# Shaping a nanobody against a PilZ domain-containing protein

The target, a PilZ domain-containing protein from Pseudoduganella: MPEPISDQRRAHVRRLLKVEASLSDNASPHVWRAQLIDIARMGVGFVTSEVLPEEGHFVLDFRFPDSDIHDKVEIVIVYRRAIGTEGRYHYGARIHAMTQDCVDRIVEYVTRAEPHNGQLR

The starting nanobody: QVQLQESGGGLVQAGGSLRLSCAASGSISRLSSMTWYRQAPGKQREWVATMSPLVPPTYASSVEGRFTLSRDNAKNTVYLQMNSLKPEDTAVYYCNLWLNLKSYWGQGTQVTVSS

Predicted structure:
């Protein structure tokens, strides 16, 4: 049976966001490099060719376009999918924790329909 | 300042159940998350499950369907209900709190699952 329609309609808007990012483990100095591809209030998508676990808890560090602010969010990787032929993977991750300021920036970014979303101060 | 205290570990036969607790003391934000990790002897620490107010709990595939997180906000405590335990679940279980861009750890509680 299909999923309940009401649950689908309450999903947060997802918007493309192509920026460089880094991931780190809370207990390790190692940093993995990645590129975000989209973001929503509850999640992010990213790609990388670096070796990452298929699941796990990480801190994601990124900047919105035209921003000097480094946003750091806790994520859990929930899936991995191979893309193309070049040894790259698409990861989907759920956002588990972030500051309220970061929540506000994400919500503003994903709810704006104009090309200048995220430019307002 | 935040302190974390795990409890509820012990020895149990395969197929049994245990409930772990992670109690936080001090001032914490209700927006913070609490995460369980485990570490078996000679192995790297492994993520188990994450509880946060933002999204439903998320579990490692090896424990999904067997482990369940819950929270008692009045006590600042997160519980990990572990059912259908297997010998490979044997480990020291640690809770972790991410707060103000800093990571806090408890001392750990031993879980041993015998065949």
């Amino acid at each position: 049976m299909p999923e309940p329609i009401s649950d689908q309609r309450r999903a947060h808007v997802r918007r493309l966001l192509k920026v460089e990012a880094s991931l780190s483990d809370n207990a390790s100095p190692h940093v993995w490099r990645a590129q975000l591809i989209d973001i929503a209030r509850m999640g992010v998508g990213f790609v990388t060719s670096e070796v990452l676990p298929e699941e796990g808890h990480f801190v994601l560090d990124f900047r919105f376009p035209d921003s000097d602010i480094h946003d750091k969010v806790e994520i859990v990787i929930v899936y991995r999918r191979a893309i193309g032929t070049e040894g790259r993977y698409h990861y989907g991750a759920r956002i588990h924790a972030m500051t309220q300021d970061c929540v506000d920036r994400i919500v503003e970014y994903v709810t704006r329909a104009e090309p200048h979303n995220g430019q307002l101060r | 300042q935040v302190q974390l205290q795990e409890s509820g570990g012990g020895l149990v036969q395969a197929g049994g159940s245990l409930r772990l607790s992670c109690a936080a003391s001090g001032s914490i934000s209700r927006l913070s998350s609490m995460t369980w990790y485990r570490q078996a002897p000679g192995k790297q620490r492994e993520w188990v499950a994450t509880m946060s107010p933002l999204v439903p709990p998320t579990y490692a595939s090896s424990v999904e369907g067997r482990f369940t997180l819950s929270r008692d906000n009045a006590k600042n405590t997160v519980y990990l209900q572990m059912n259908s335990l297997k010998p490979e679940d044997t480990a020291v279980y640690y809770c972790n709190l991410w707060l103000n861009l800093k990571s806090y750890w408890g001392q750990g509680t031993q879980v041993t699952v015998s065949s």

The site centers on target strand residues H57, V59, E74, V76, R94 and H96, bordered by loops. The binder's CDR2 gathers around target H96, while S33 in CDR1 and W98 in CDR3 hydrogen-bond to target E74. The framework contributes too, with binder W47 lying against target E55, G56, H57 and V76.

Residues are numbered sequentially along each chain, not by an antibody scheme. All structures and binding effects here are computed rather than measured. Each variant is built on and compared with the parent sequence, meaning the best design so far, and only an improvement replaces that parent.

## CDR2 and the central strands

In silico, S52F/P56Q should lower affinity sharply. In the parent, binder S52 hydrogen-bonds to the backbone of target H96, while binder P56 only grazes target R94 and H96. The variant yields no reliable model of the complex. Phenylalanine lacks serine's hydroxyl and needs more room, but losing proline could also loosen the loop, so neither mutation can be singled out.

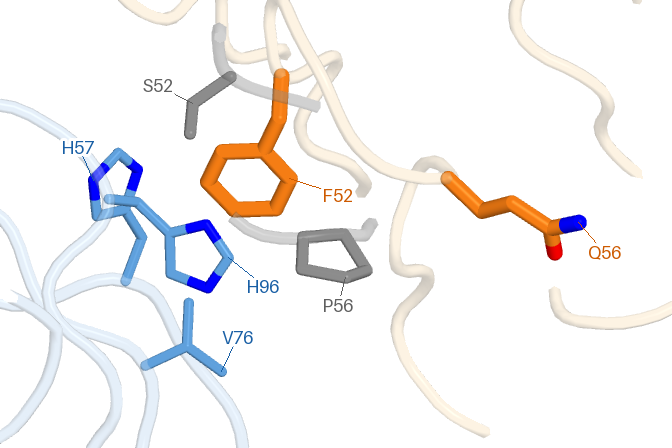
S52F/P56Q near target H57, V76 and H96, with old side chains in gray, new ones in orange and target residues in blue. Only one of the repeated predictions is pictured each time, with dashes for its possible hydrogen bonds; the discussion ignores those that don't recur across predictions.

The variant L54V/T58L is predicted to bind more loosely than the parent sequence. Binder L54 rests against target H96, A97 and M98, whereas the shorter valine scarcely reaches H96. Leucine at binder position 58 keeps contact with target V76 but replaces hydrogen bonds to R94 and H96 with simple packing. Either change could account for the loss.

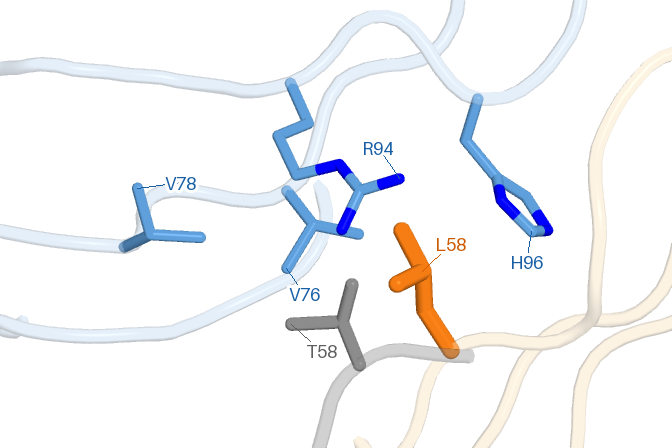
T58L beside target V76, V78, R94 and H96.

V55N/W98R is expected to leave the binder holding the target about as tightly. Binder N55 trades contact with target M42 for a hydrogen bond to the backbone of target I95. In CDR3, R98 forms a salt bridge with target E74 and a hydrogen bond to N26. These polar links may only repay the cost of shedding water, and neither mutation is kept.

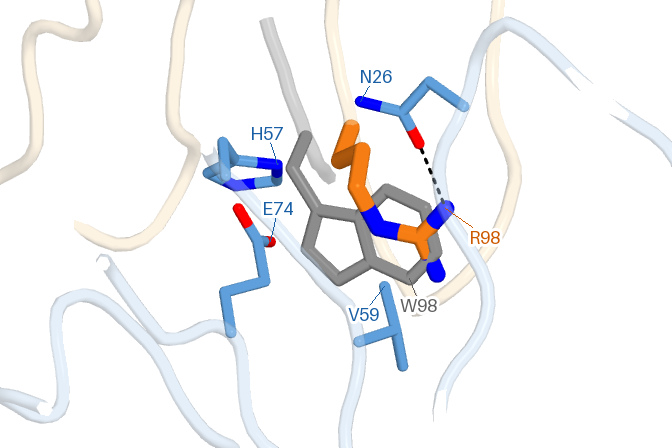
W98R with target N26, H57, V59 and E74.

Compared with the parent sequence, the binder carrying T50L/S103G shows a computed loss of affinity. L50 in CDR2 adds packing against target H57, whose hydrogen bond shifts from binder Y37 to T35, and binder R45 loses target A27. Position 103 in CDR3 only brushes target N26 before and after. Leucine may disturb its neighbors, or glycine may make CDR3 too flexible.

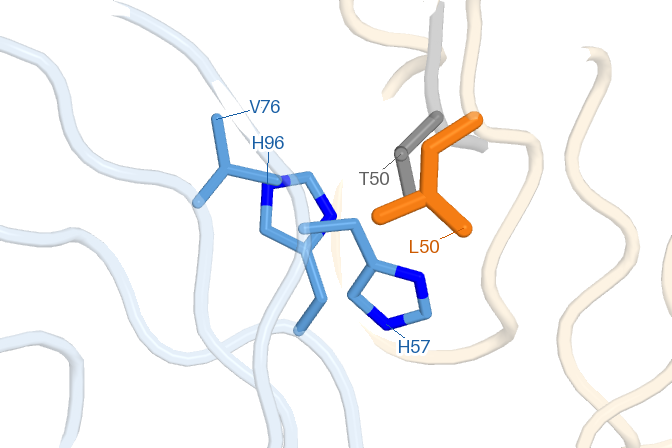
T50L beside target H57, V76 and H96.

Incorporating S33K is predicted to reduce affinity greatly. The small CDR1 serine hydrogen-bonds to target E74, and with lysine the binder finds no dependable placement. A positive charge might seem a natural partner for glutamate, but the long side chain probably does not fit.

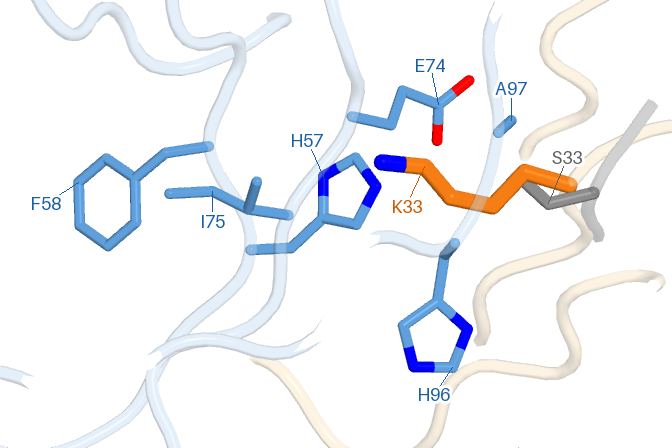
S33K overlaid on the parent's pose, with target H57, F58, E74, I75, H96 and A97.

Here T35S/S52A lowers modelled binding. Position 35 in CDR1 stays at the fringe of target H57. Binder A52 still meets target H96 but cannot hydrogen-bond to its backbone, and binder T58 also loses its bond to that histidine. The missing hydroxyl is a plausible cause, although the pairing leaves this open.

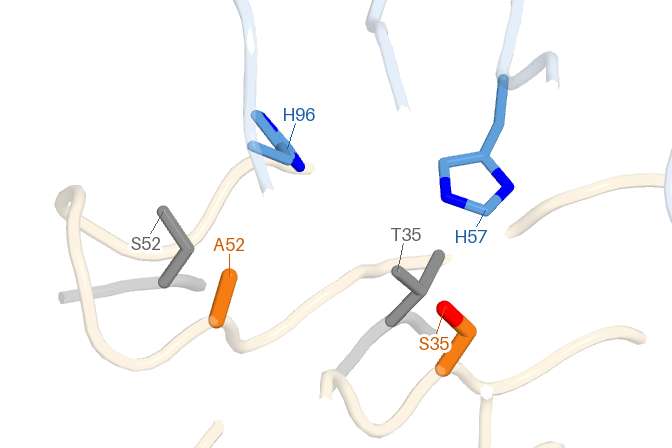
T35S/S52A with target H57 and H96.

In silico, T58A should raise affinity. Alanine keeps this CDR2 position against target V76 while giving up hydrogen bonds to R94 and H96. Binder Y37 also loses its bond to target H57, and binder T50 its packing on target H96. The contacts do not explain the gain, though a smaller residue may let the surfaces settle with less strain. T58A joins the parent sequence.

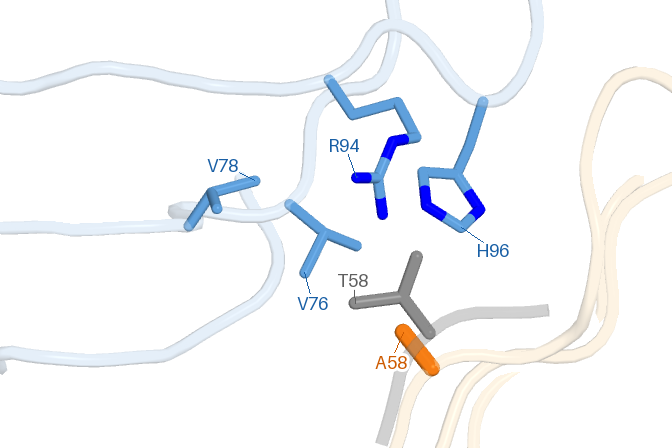
T58A beside target V76, V78, R94 and H96.

The V55Y variant is predicted to bind far more loosely than its new parent. Tyrosine touches the same target residues as valine, M42, R94 and H96, but neighboring binder L54 loses target H96 and A97. The large ring appears to displace that part of CDR2.

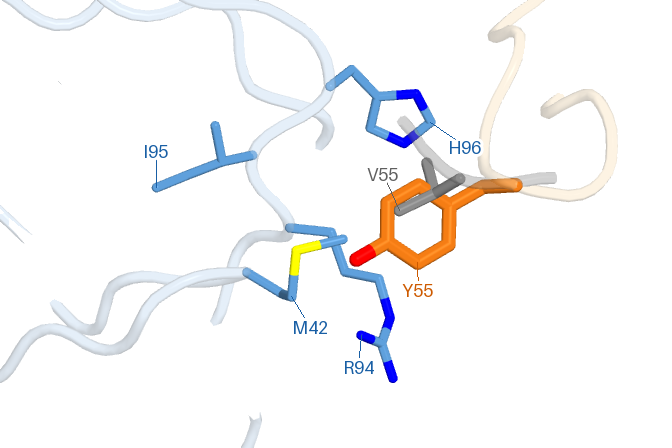
V55Y among target M42, R94, I95 and H96.

## CDR3 and its partner loops

L54K/W98F is expected to leave the binder holding the target less tightly. Binder L54 lies along target I95 through M98, whereas lysine, which favors water, only skims target M42. Binder F98 retains tryptophan's packing on target V59 and E74 and adds N26. The contacts point toward position 54, without isolating it.

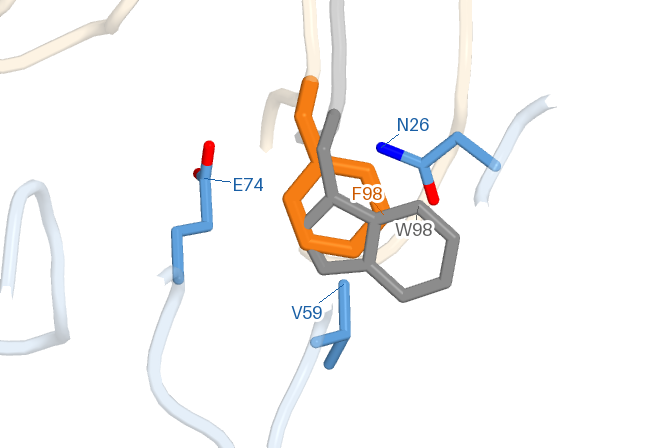
W98F with target N26, V59 and E74.

Relative to the parent sequence, S52T/L101N shows a large computed loss of affinity. Binder T52 hydrogen-bonds to target H96, but no longer to its backbone, and binder L54 again loses target H96 and A97. In CDR3, N101 keeps little of leucine's contact with target K72. Crowding by threonine's methyl group and reduced nonpolar contact may both contribute.

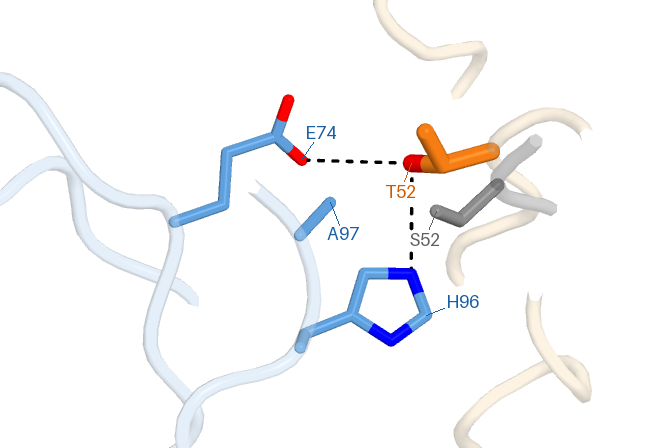
S52T near target E74, H96 and A97, with the parent overlaid on the variant's pose.

Incorporating L31S/S103N is predicted to boost affinity. Binder S103 hardly reaches target N26, whereas the longer asparagine packs against it and forms a hydrogen bond, as two amides readily can. Position 31 in CDR1 remains marginal, and binder S33 loses its bond to target E74. The amide pairing is the likelier source of the gain, though it is not tested alone. Both mutations are carried forward.

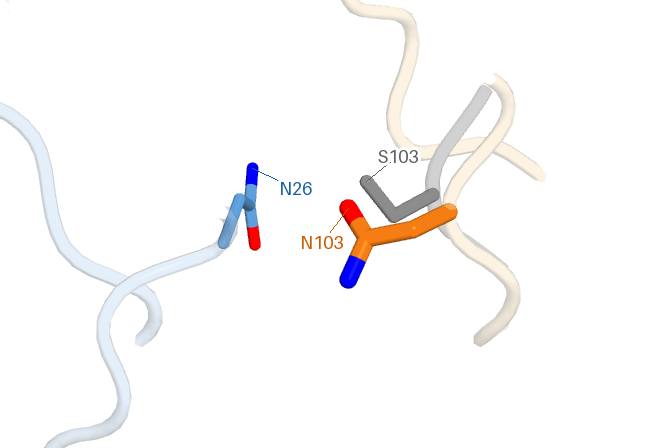
S103N beside target N26.

Here R30S/W98F lowers computed binding. Position 30 in CDR1 has no lasting target contact with either residue. Binder F98 keeps target V59 and E74 but misses K72, which tryptophan reaches in this parent, and binder N96 loses its packing on target N26. The smaller ring may cover the strands less well, though an indirect effect of R30S remains possible.

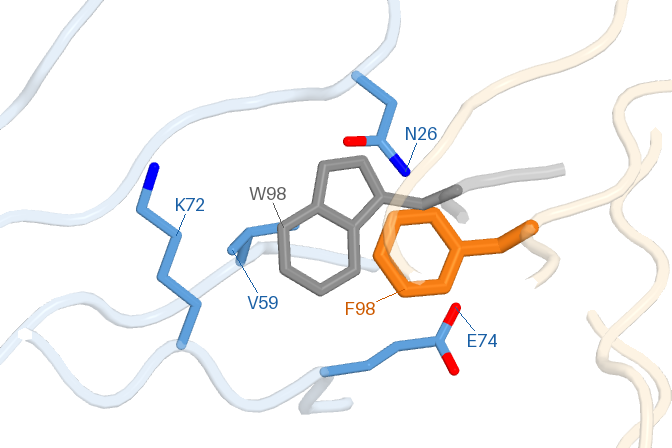
W98F with target N26, V59, K72 and E74.

## CDR1 and CDR2 side by side

In silico, S31L/P53N should raise affinity. Where serine only grazes target A97 and M98, the restored binder L31 makes a backbone-to-backbone hydrogen bond with M98 and nestles against target T99 and the helix residues Q100 and V103. In CDR2, N53 gives up proline's contact with target A97. Binder S33 regains its bond to target E74, and binder T50 bonds to target H57.

Leucine 31 makes little contact in the starting binder, so replacing the rigid proline may be what allows it to engage. Both mutations enter the parent sequence.

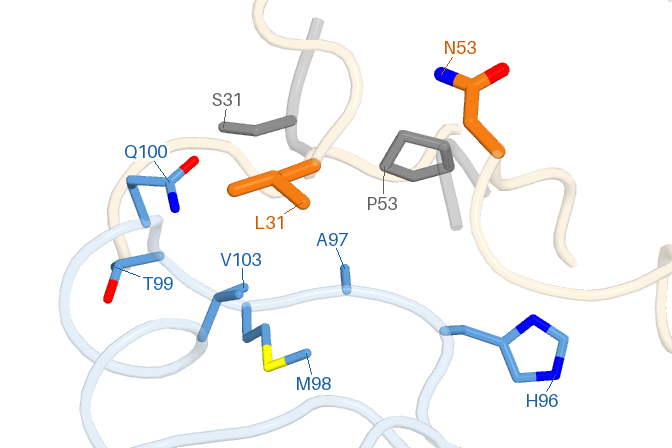
S31L/P53N with target H96, A97, M98, T99, Q100 and V103.

The P56I variant is predicted to bind much more loosely than the parent sequence. Both residues merely brush target H96, yet binder L31 loses target T99 and binder W47 loses target E55. Local contacts explain little, which suggests that proline matters by shaping CDR2.

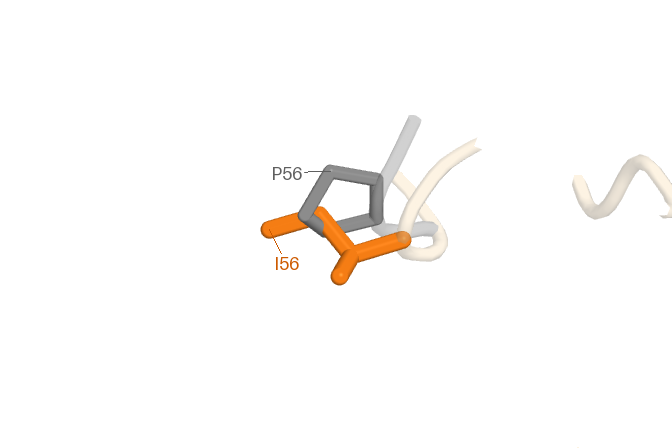
P56I, with no target residue close enough to be drawn.

L31V/T50K is expected to leave the binder holding the target far less tightly. The parent sets L31 against the target helix and T50 against target H57 and H96, but the variant gives no trustworthy bound structure. Valine may be too short, or lysine too long and too charged for the middle of the interface.

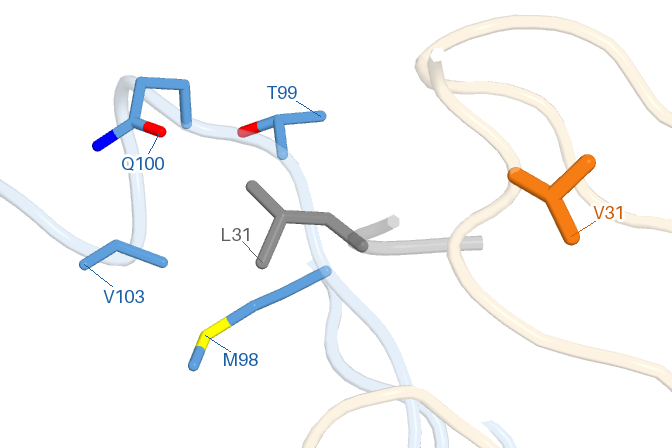
L31V overlaid on the parent's pose, with target M98, T99, Q100 and V103.

Compared with the parent sequence, the binder carrying L31I shows a modelled loss of affinity. Isoleucine keeps none of leucine's steady contacts with target M98, T99, Q100 and V103, and binder L101 also loses target T99. Because the two side chains are isomers, shape is the likely explanation: isoleucine branches closer to the backbone.

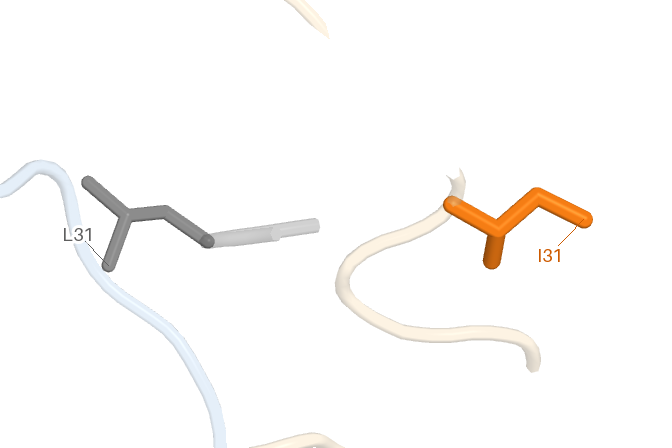
L31I, with the parent overlaid on the variant's pose and no target residue near enough to be drawn.

Incorporating V55N should leave predicted affinity about the same. Valine packs against target M42, R94 and H96, while asparagine keeps R94 and hydrogen-bonds to the backbones of M42 and I95. Losses elsewhere, including the bond from binder S52 to the target H96 backbone, may offset these additions. The parent keeps valine.

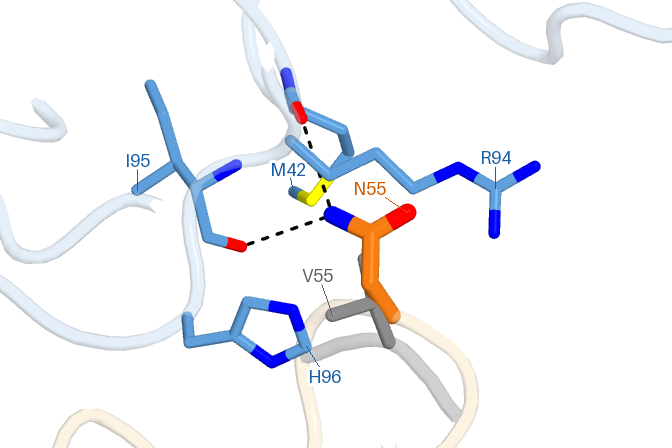
V55N among target M42, R94, I95 and H96.

Here S33K lowers computed binding steeply. Serine's hydrogen bond to target E74 again gives way to a complex that cannot be placed reliably. The same result in two backgrounds supports the inference that lysine lacks room.

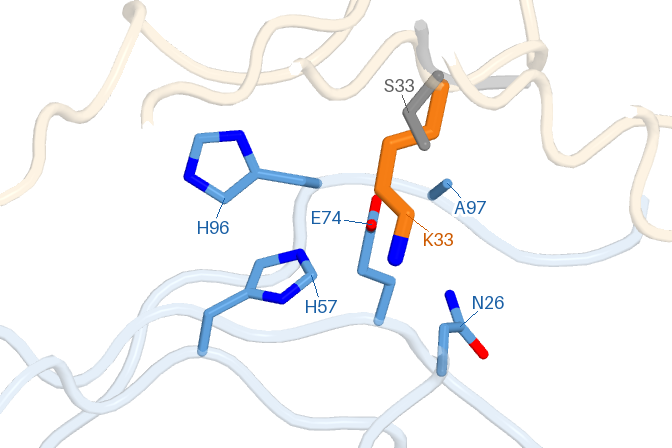
S33K overlaid on the parent's pose, with target N26, H57, E74, H96 and A97.

## The whole interface

The best design carries P53N/T58A/S103N, with position 31 back at its original leucine. Its interface is modelled with confidence, and it is predicted to bind far better than the starting nanobody.

Its sequence: QVQLQESGGGLVQAGGSLRLSCAASGSISRLSSMTWYRQAPGKQREWVATMSNLVPPAYASSVEGRFTLSRDNAKNTVYLQMNSLKPEDTAVYYCNLWLNLKNYWGQGTQVTVSS

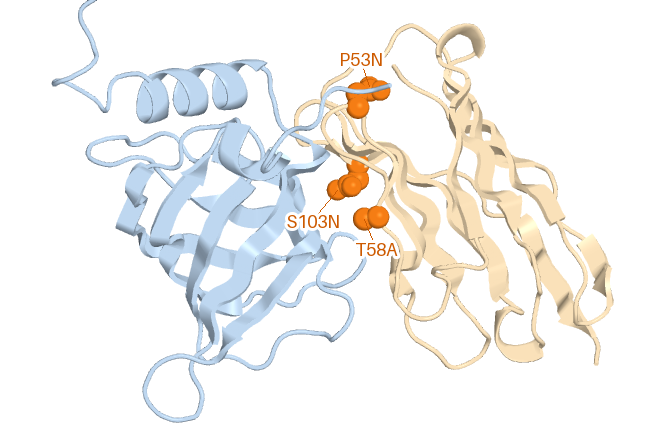
The final complex, with the target in pale blue, the binder in pale orange and side chains that differ from the start as orange spheres.

At the center of the site, the predictions favor compact binder residues: S33 bonding to target E74, T50 to target H57, S52 to target H96, and A58 resting on target V76. Around them, they favor binder L31 against the target helix, accompanied by N53, along with L54 on target H96, the broad W98 ring across target V59 and E74, and the N103 amide paired with target N26. Framework W47 and S61 hold the region of target E55 but are never varied. The preferences at binder positions 50, 52, 53, 54, 98 and 103 rest on paired mutations and are less certain.

Binder position 55 accepts valine or asparagine. The predictions disfavor tyrosine there, lysine at 33, and isoleucine in place of L31 or P56, and more tentatively larger side chains at 50 and 52. Overall, they favor close fit and a suitable loop shape over simply adding charge or hydrogen bonds.